Side-chain replacements in a minibinder against a hymenopteran MSS4 homolog

The surface this binder covers is a patchwork of strands, loops and a short helical stretch, with hydrophobic side chains, charged groups and exposed backbone close together. It belongs to the guanine nucleotide exchange factor MSS4 homolog from Hymenoptera. All structures here are modelled, and every verdict on binding is a prediction drawn from them, not a measurement.

Target sequence: MADNDNSIDPKKDAEGKNAEVIYCAYCPSKILNPGAATFVNIDFALPHMLRKRDEDTDKREPISDYWLVDEINNFENIGVSHKVENVKYLACADCEKGPVGWHDLATFRSYIALSRVKHQKPSS

Starting binder, 84 residues: GPNWRDGMFNSRDYERALDKLSNEELQRLVEVAVRHAPERQREFIREVTRRSAGNREAFISNLTKFMMLLDPDGITLDDLIREV

Co-folded model of the target and the binder:
Amino acid sequence: MADNDNSIDPKKDAEGKNAEVIYCAYCPSKILNPGAATFVNIDFALPHMLRKRDEDTDKREPISDYWLVDEINNFENIGVSHKVENVKYLACADCEKGPVGWHDLATFRSYIALSRVKHQKPSS
Amino acid sequence: GPNWRDGMFNSRDYERALDKLSNEELQRLVEVAVRHAPERQREFIREVTRRSAGNREAFISNLTKFMMLLDPDGITLDDLIREV
């Protein structure tokens, strides 16, 4: 069996929720426990991740694979920007790197980009 | 111009600010938060406060996350605390 041991697609459970723990890509901060978010495909462009002030323009990366978080209290740790247009951007609460996602002020729903976080199987 | 990182807040800073309030002030803050919350979110905040009764740390953590997202008219956390 040729497997894709380098797969970046975290597995959804039978209900479409995240089966793995979601961590910051840059530090050990836990963002979401298993079951806390639901996979959705929705087009929303995020500002590029700013690592060390390498860019401060409003260039955006199109992204469509998101973890939908229906309630803000599902986050273990999250940082939030001031309002920008009709959204707030989300970042790691501990290292402040981001944006890892966005919060829609019209629906009160939050979205975490799969490509901007790390997924790890729960340990026993 | 300013970028989205200007004024960036994290839940830990907000939790520290709320931890300076008395339990009575925290209860008044819940009432303030309900006044600014969209209708669909009001039942949630009431449930969160009830579920966190008797656990100040959990109460502050849950209230903080809810309040960080209240911005219907550009009201900041500091503005909401001043209403208390």
């Amino acid at each position: 069996m040729a497997d894709n041991d380098n797969s970046i697609d975290p597995k959804k459970d039978a209900e479409g929720k995240n089966a793995e723990v979601i961590y910051c890509a840059y530090c050990p901060s836990k963002i979401l426990n298993p079951g806390a978010a639901t996979f959705v495909n929705i087009d929303f462009a995020l500002p590029h991740m700013l690592r060390k002030r390498d860019e401060d323009t409003d260039k955006r990366e199109p992204i469509s694979d998101y973890w939908l978080v229906d309630e803000i209290n599902n986050f273990e740790n999250i940082g939030v920007s001031h309002k920008v247009e009709n959204v707030k951007y989300l970042a790691c609460a501990d290292c402040e790197k981001g944006p890892v996602g966005w919060h829609d002020l019209a629906t009160f729903r939050s979205y975490i980009a799969l490509s901007r976080v790390k997924h790890q199987k729960p340990s026993s | 111009g300013p970028n989205w990182r200007d004024g960036m807040f994290n839940s830990r800073d907000y939790e520290r600010a709320l931890d300076k309030l008395s339990n009575e002030e925290l209860q008044r803050l819940v009432e303030v938060a309900v006044r600014h919350a969209p209708e669909r979110q009001r039942e949630f905040i009431r449930e969160v406060t009830r579920r966190s009764a008797g656990n100040r740390e959990a109460f502050i953590s849950n209230l903080t996350k809810f309040m960080m997202l209240l911005d219907p008219d550009g009201i900041t956390l500091d503005d909401l605390i001043r209403e208390v």

Each mutant is built on the running best, initially the starting binder, and its replacements carry forward only if it ranks higher. Target residues are always labelled as such; all others are the binder's.

1. The Arg5Glu/Arg40Glu mutant is predicted to bind about as well as the running best. Loop residue Arg5 gives up hydrogen bonds to the backbone of target Glu96 and Gly98, and Arg40 in helix 3 loses one to target Ala106. Since both charges can be reversed together, these bonds probably contribute little.

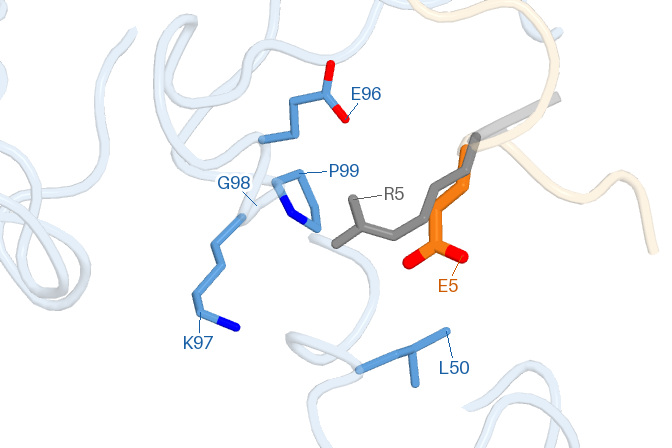
Arg5Glu beside target Leu50, Glu96 and Gly98, with the old side chain gray, the new one orange and target residues blue. Each close-up shows one of several predicted models, with close polar atoms joined by dashes; a bond that most other predictions lack is treated as absent in the text.

2. The model suggests that Phe9Lys raises affinity. This loop position keeps its backbone hydrogen bond with target Val80 but stops packing against target His82, while Arg12 gains contact with target Asp94. The lysine also sits near the like charge of target Lys88, so the contacts do not readily explain the gain. Phe9Lys carries forward.

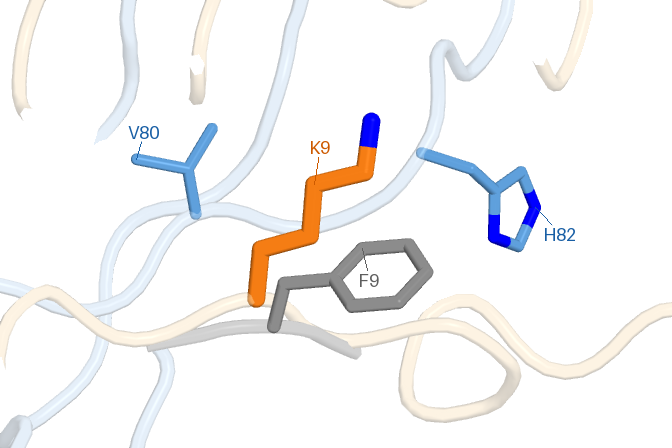
Phe9Lys with target Val80 and His82.

3. Arg40Glu/Gln41Arg seems not to matter for predicted binding. In helix 3, position 40 lets go of target Ala106 and Phe108, while Arg41 lies against that phenylalanine as the glutamine did, presumably through its similar aliphatic stem.

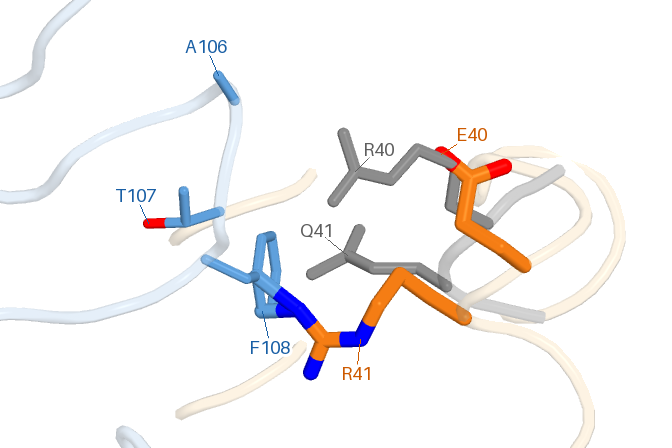
Arg40Glu/Gln41Arg with target Ala106, Thr107 and Phe108.

4. The Met8Tyr mutant is predicted to be a worse binder than the running best. The tyrosine still covers target Gly79 and Val80, trades target Ser81 for target Glu96, and hydrogen-bonds to the backbone of target Cys92. That bond may not repay the cost of stripping water from the hydroxyl.

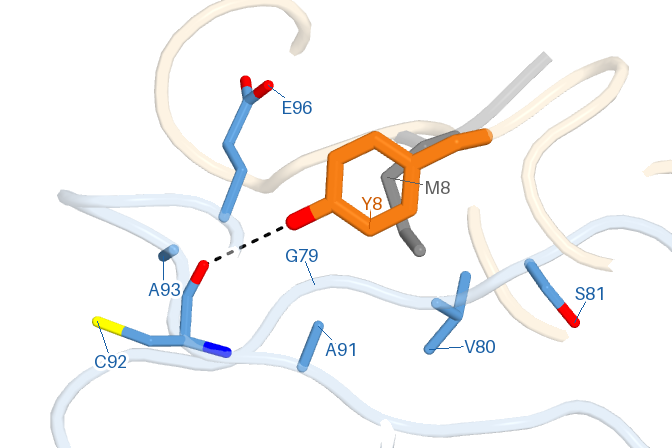
Met8Tyr with target Gly79, Val80, Cys92 and Glu96.

5. The model suggests that Lys65Asp leaves affinity far lower than before. From helix 4, the lysine lies along target Ile72, Asn73 and Phe75 and hydrogen-bonds to the backbone of the last. A short, negative aspartate could hardly do either job, though this is inference, as the mutant cannot be placed reliably on the target.

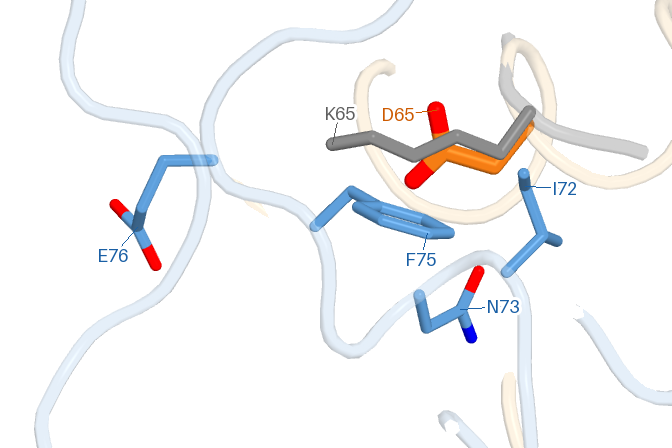
Lys65Asp with target Ile72, Asn73 and Phe75.

6. Arg40Val/Gln41Leu appears neutral for modelled binding. Both new side chains rest against target Phe108, and the hydrogen bond to target Ala106 disappears. The ring seems to accept aliphatic neighbours as readily as the long polar ones.

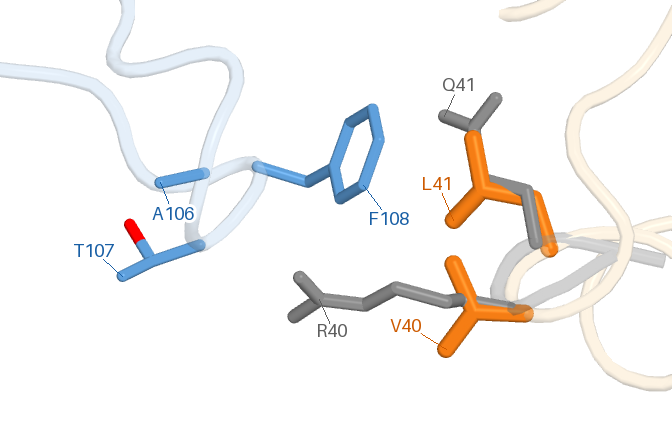
Arg40Val/Gln41Leu with target Ala106 and Phe108.

7. The Gln41Phe mutant is expected to bind less well than the running best. Position 41 touches target Phe108 both before and after, so the contacts leave the loss unexplained. A rigid ring may simply fit here less easily than glutamine, arginine or leucine.

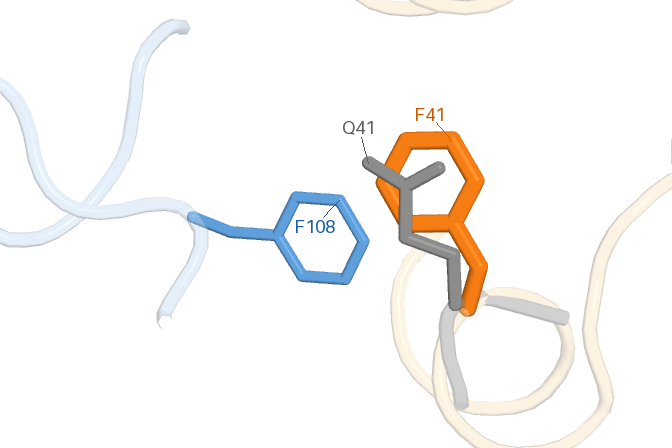
Gln41Phe with target Phe108.

8. In the model, Arg51His/Phe66Tyr leaves affinity about where it was. Helix 3 loses the salt bridge from Arg51 to target Glu71, and the ring at position 66 in helix 4 shifts from target Asn73 to target Ile72. The bridge looks dispensable, unless the tyrosine compensates.

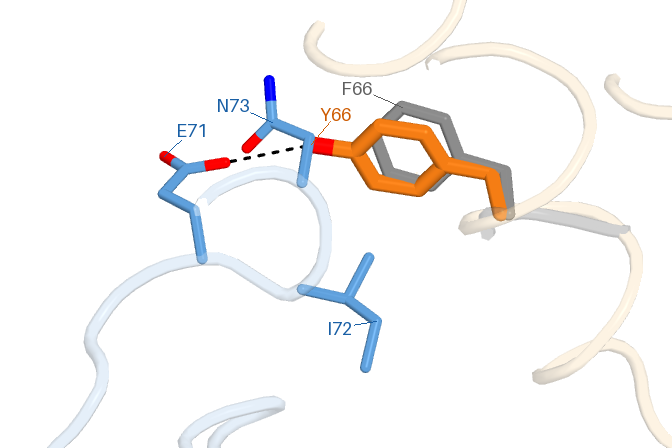
Phe66Tyr with target Glu71, Ile72 and Asn73.

9. Arg5Leu/Met8Phe seems to make no real difference to predicted binding. Leu5 exchanges the arginine's hydrogen bonds for packing against target Lys52. Phe8 retains target Gly79 and Val80 and adds target Ala91 and Glu96. This hints that the hydroxyl was tyrosine's problem at position 8, although the second replacement clouds the comparison.

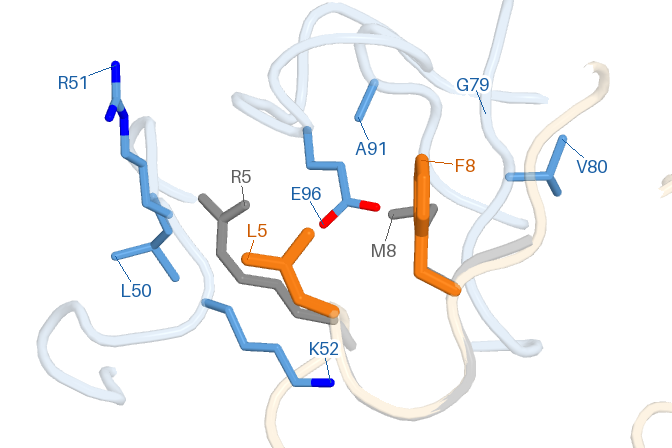
Arg5Leu/Met8Phe with target Lys52, Gly79, Val80 and Ala91.

10. The Gly7Tyr/Ser11Phe mutant is computed to be a weaker binder than the running best. Tyr7 reaches target His82, but position 11, in helix 1, loses its backbone hydrogen bond with target Ile78 and only grazes that loop. Either bulky side chain could be disturbing the close approach of the two backbones.

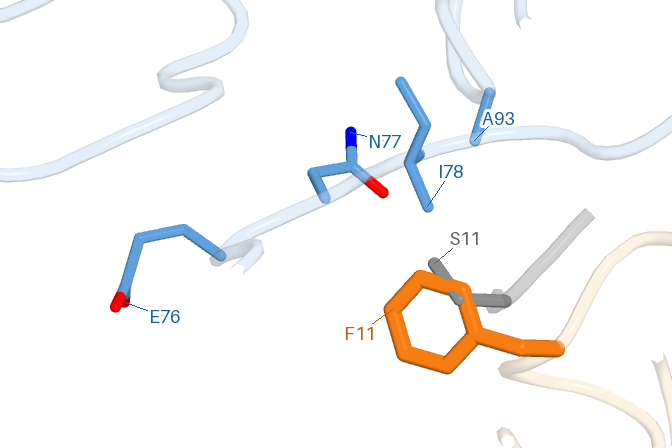
Ser11Phe with target Glu76, Asn77 and Ile78.

11. The model suggests that Arg40Glu/Leu69Phe leaves affinity higher than before. Leu69 in helix 4 touches target Ile72, Val80 and His103; phenylalanine keeps these and adds target Phe75, Ile78 and Leu90. Glu40 makes no lasting contact. Better filling of a hydrophobic pocket is a plausible reason, though Leu69Phe is not tested alone. Both replacements carry forward.

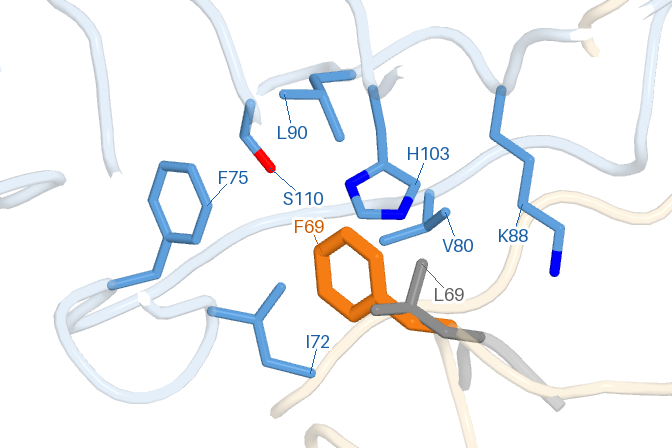
Leu69Phe with target Ile72, Phe75, Val80, Leu90 and His103.

12. The Trp4Ile mutant is predicted to bind worse than the running best. The loop tryptophan spreads across target Pro47, Ser81, Tyr89, Ala91, Gly98 and Pro99, whereas isoleucine reaches only target Tyr89 and Pro99. This patch apparently needs a broad, flat side chain.

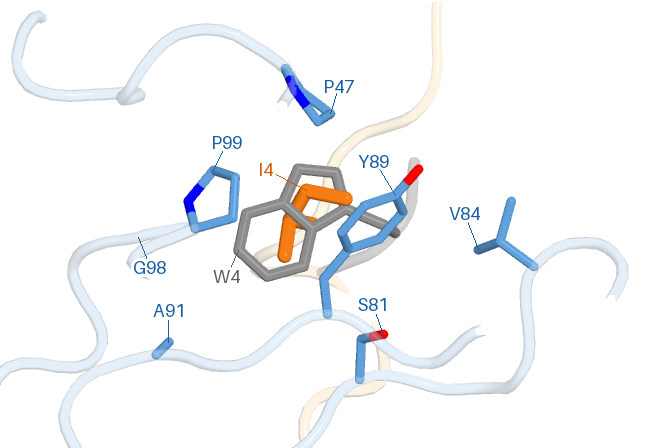
Trp4Ile with target Pro47, Ser81, Tyr89 and Pro99.

13. With Arg5Lys/Phe44Leu, modelled affinity stays about level. Lys5 keeps the hydrogen bond to the backbone of target Glu96 but not target Gly98, and Leu44 in helix 3 loses the phenylalanine's contact with target Glu71. Both lost contacts seem peripheral.

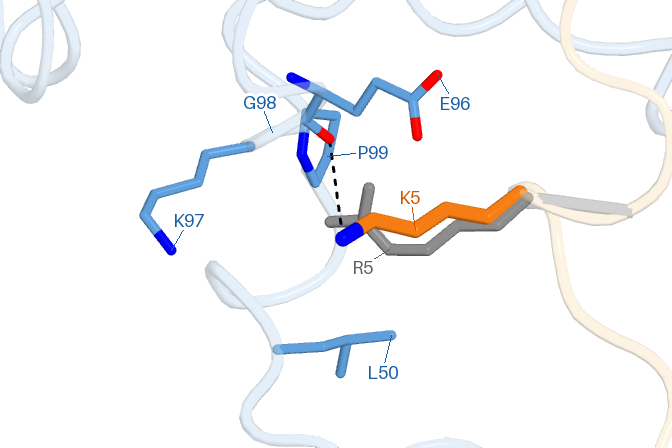
Arg5Lys with target Glu96 and Gly98.

14. Ser11Gly/Leu70Trp seems to hurt predicted binding. Gly11 loses the serine's hydrogen bonds to target Ile78, and neighbouring Asn10 and Arg12 lose contacts too. Trp70, like the leucine, only brushes target Lys88 and Phe108. Glycine may loosen the start of helix 1, but the tryptophan could share the blame.

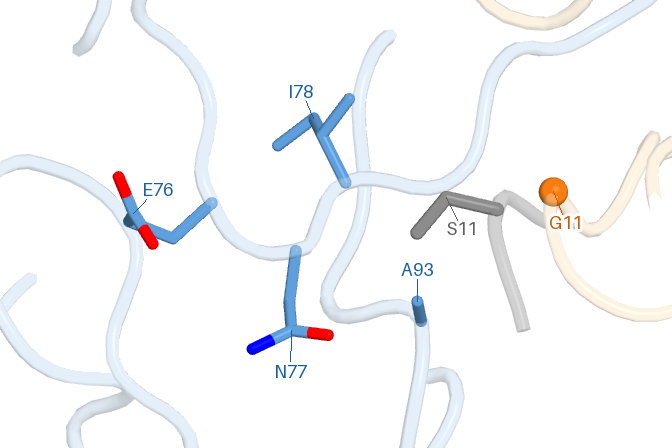
Ser11Gly with target Asn77, Ile78 and Ala93.

15. The Pro38Tyr/Asp71Ile mutant is predicted to be a far better binder than the running best. Where the loop proline had no stable contact, Tyr38 packs against target Leu105 and Phe108. In the loop after helix 4, position 71 goes from skimming target Lys88 to hydrogen-bonding with it through the binder's backbone, and Leu70 and Asp73 gain contacts with target Ile72 and His82 respectively. Added hydrophobic cover and a better-seated loop may both contribute. Both replacements carry forward.

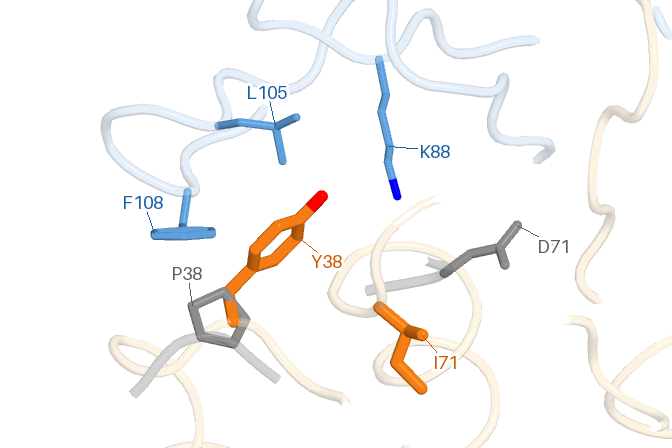
Pro38Tyr/Asp71Ile with target Lys88, Leu105 and Phe108.

16. The model suggests that Arg12His leaves affinity much as it was. This helix 1 position loses its salt bridge to target Asp94, but histidine hydrogen-bonds to the same residue and packs against target Asn77 and Ala93. A polar partner may be enough, without a full charge.

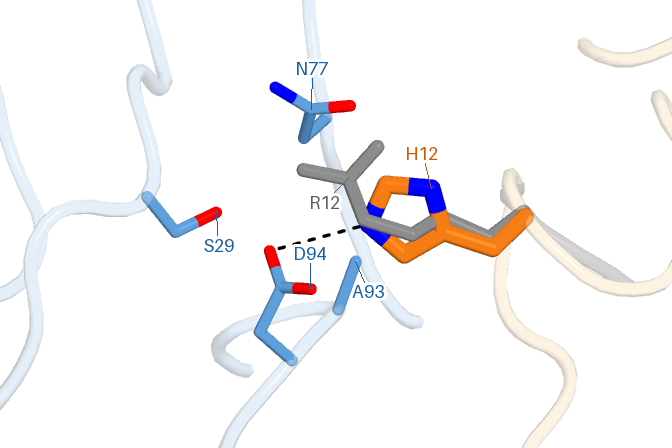
Arg12His with target Asn77, Ala93 and Asp94.

17. Trp4Tyr/Ser11Pro appears not to affect computed binding. Tyr4 preserves much of the aromatic packing and hydrogen-bonds to the backbone of target Gly98. Pro11 replaces hydrogen bonds to target Ile78 with packing, while Gly7, Lys9 and Asn10 form new bonds to the target backbone, which may offset the loss.

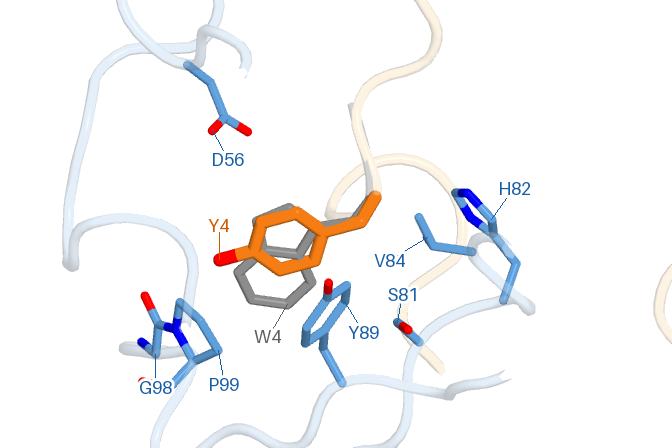
Trp4Tyr with target Ser81, Tyr89, Gly98 and Pro99.

18. The Asp73Ile mutant is expected to bind far worse than the running best. The loop aspartate touches target His82 and Lys83 and hydrogen-bonds to the latter's backbone; isoleucine retains only the histidine contact. A small, acidic hydrogen-bond acceptor probably suits this lysine-bearing edge much better than a hydrocarbon.

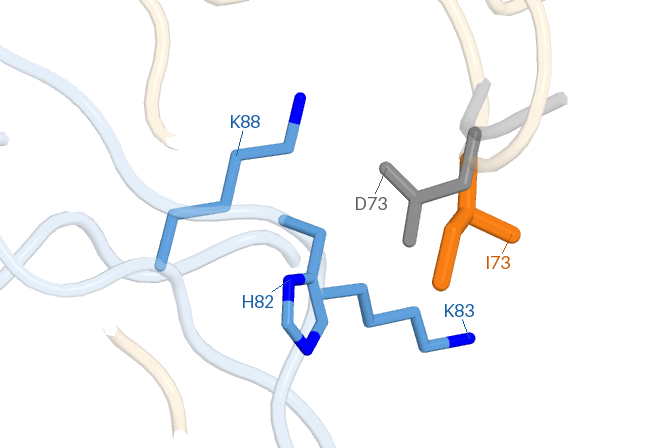
Asp73Ile with target His82, Lys83 and Lys88.

19. According to the model, Leu70Pro lowers affinity. The leucine packs against target Ile72 and Phe108, while proline hardly reaches the first and misses the second. Tyr38 also slips off target Leu105. Lost hydrophobic reach and a constrained loop backbone are both plausible causes.

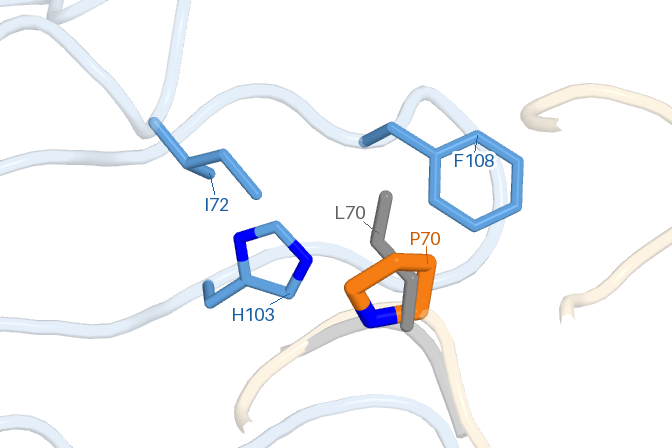
Leu70Pro with target Ile72, His103 and Phe108.

The best design overall is mutant 15, which carries Phe9Lys/Pro38Tyr/Arg40Glu/Leu69Phe/Asp71Ile. It is predicted to bind far better than the start, and its interface is modelled with confidence.

Final sequence: GPNWRDGMKNSRDYERALDKLSNEELQRLVEVAVRHAYEEQREFIREVTRRSAGNREAFISNLTKFMMFLIPDGITLDDLIREV

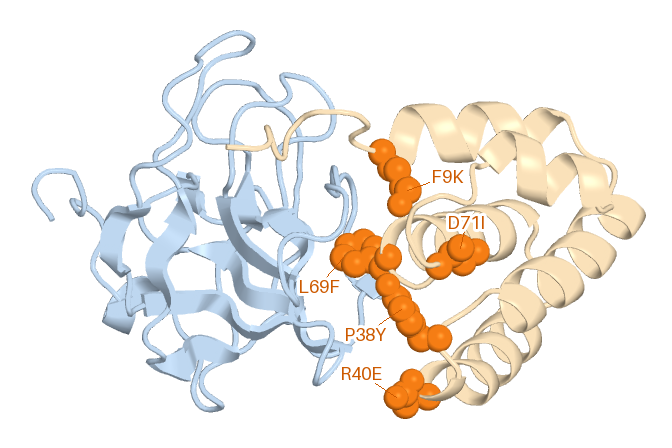
The whole final complex, with the target pale blue, the binder pale orange and side chains that differ from the start as orange spheres.

For this target, the predictions favor hydrophobic cover at several places: a broad aromatic at position 4 over target Tyr89 and Pro99, methionine or perhaps phenylalanine at 8, and leucine at 70. They also favor phenylalanine at 69 in the pocket around target Phe75 and Leu90, tyrosine at 38 against target Leu105 and Phe108, and isoleucine at 71, though each of these is tested only in a pair. The polar residues to keep are Lys65 and Asp73, both bonded to target backbone, and lysine outranks phenylalanine at 9 for unclear reasons. Positions 5, 12 and 40 look tolerant.

The predictions argue against isoleucine at 4 or 73, tyrosine at 8, phenylalanine at 41, aspartate at 65 and proline at 70. Less firmly, they disfavor changes that pull position 11 away from target Ile78 and offer no packing there in return.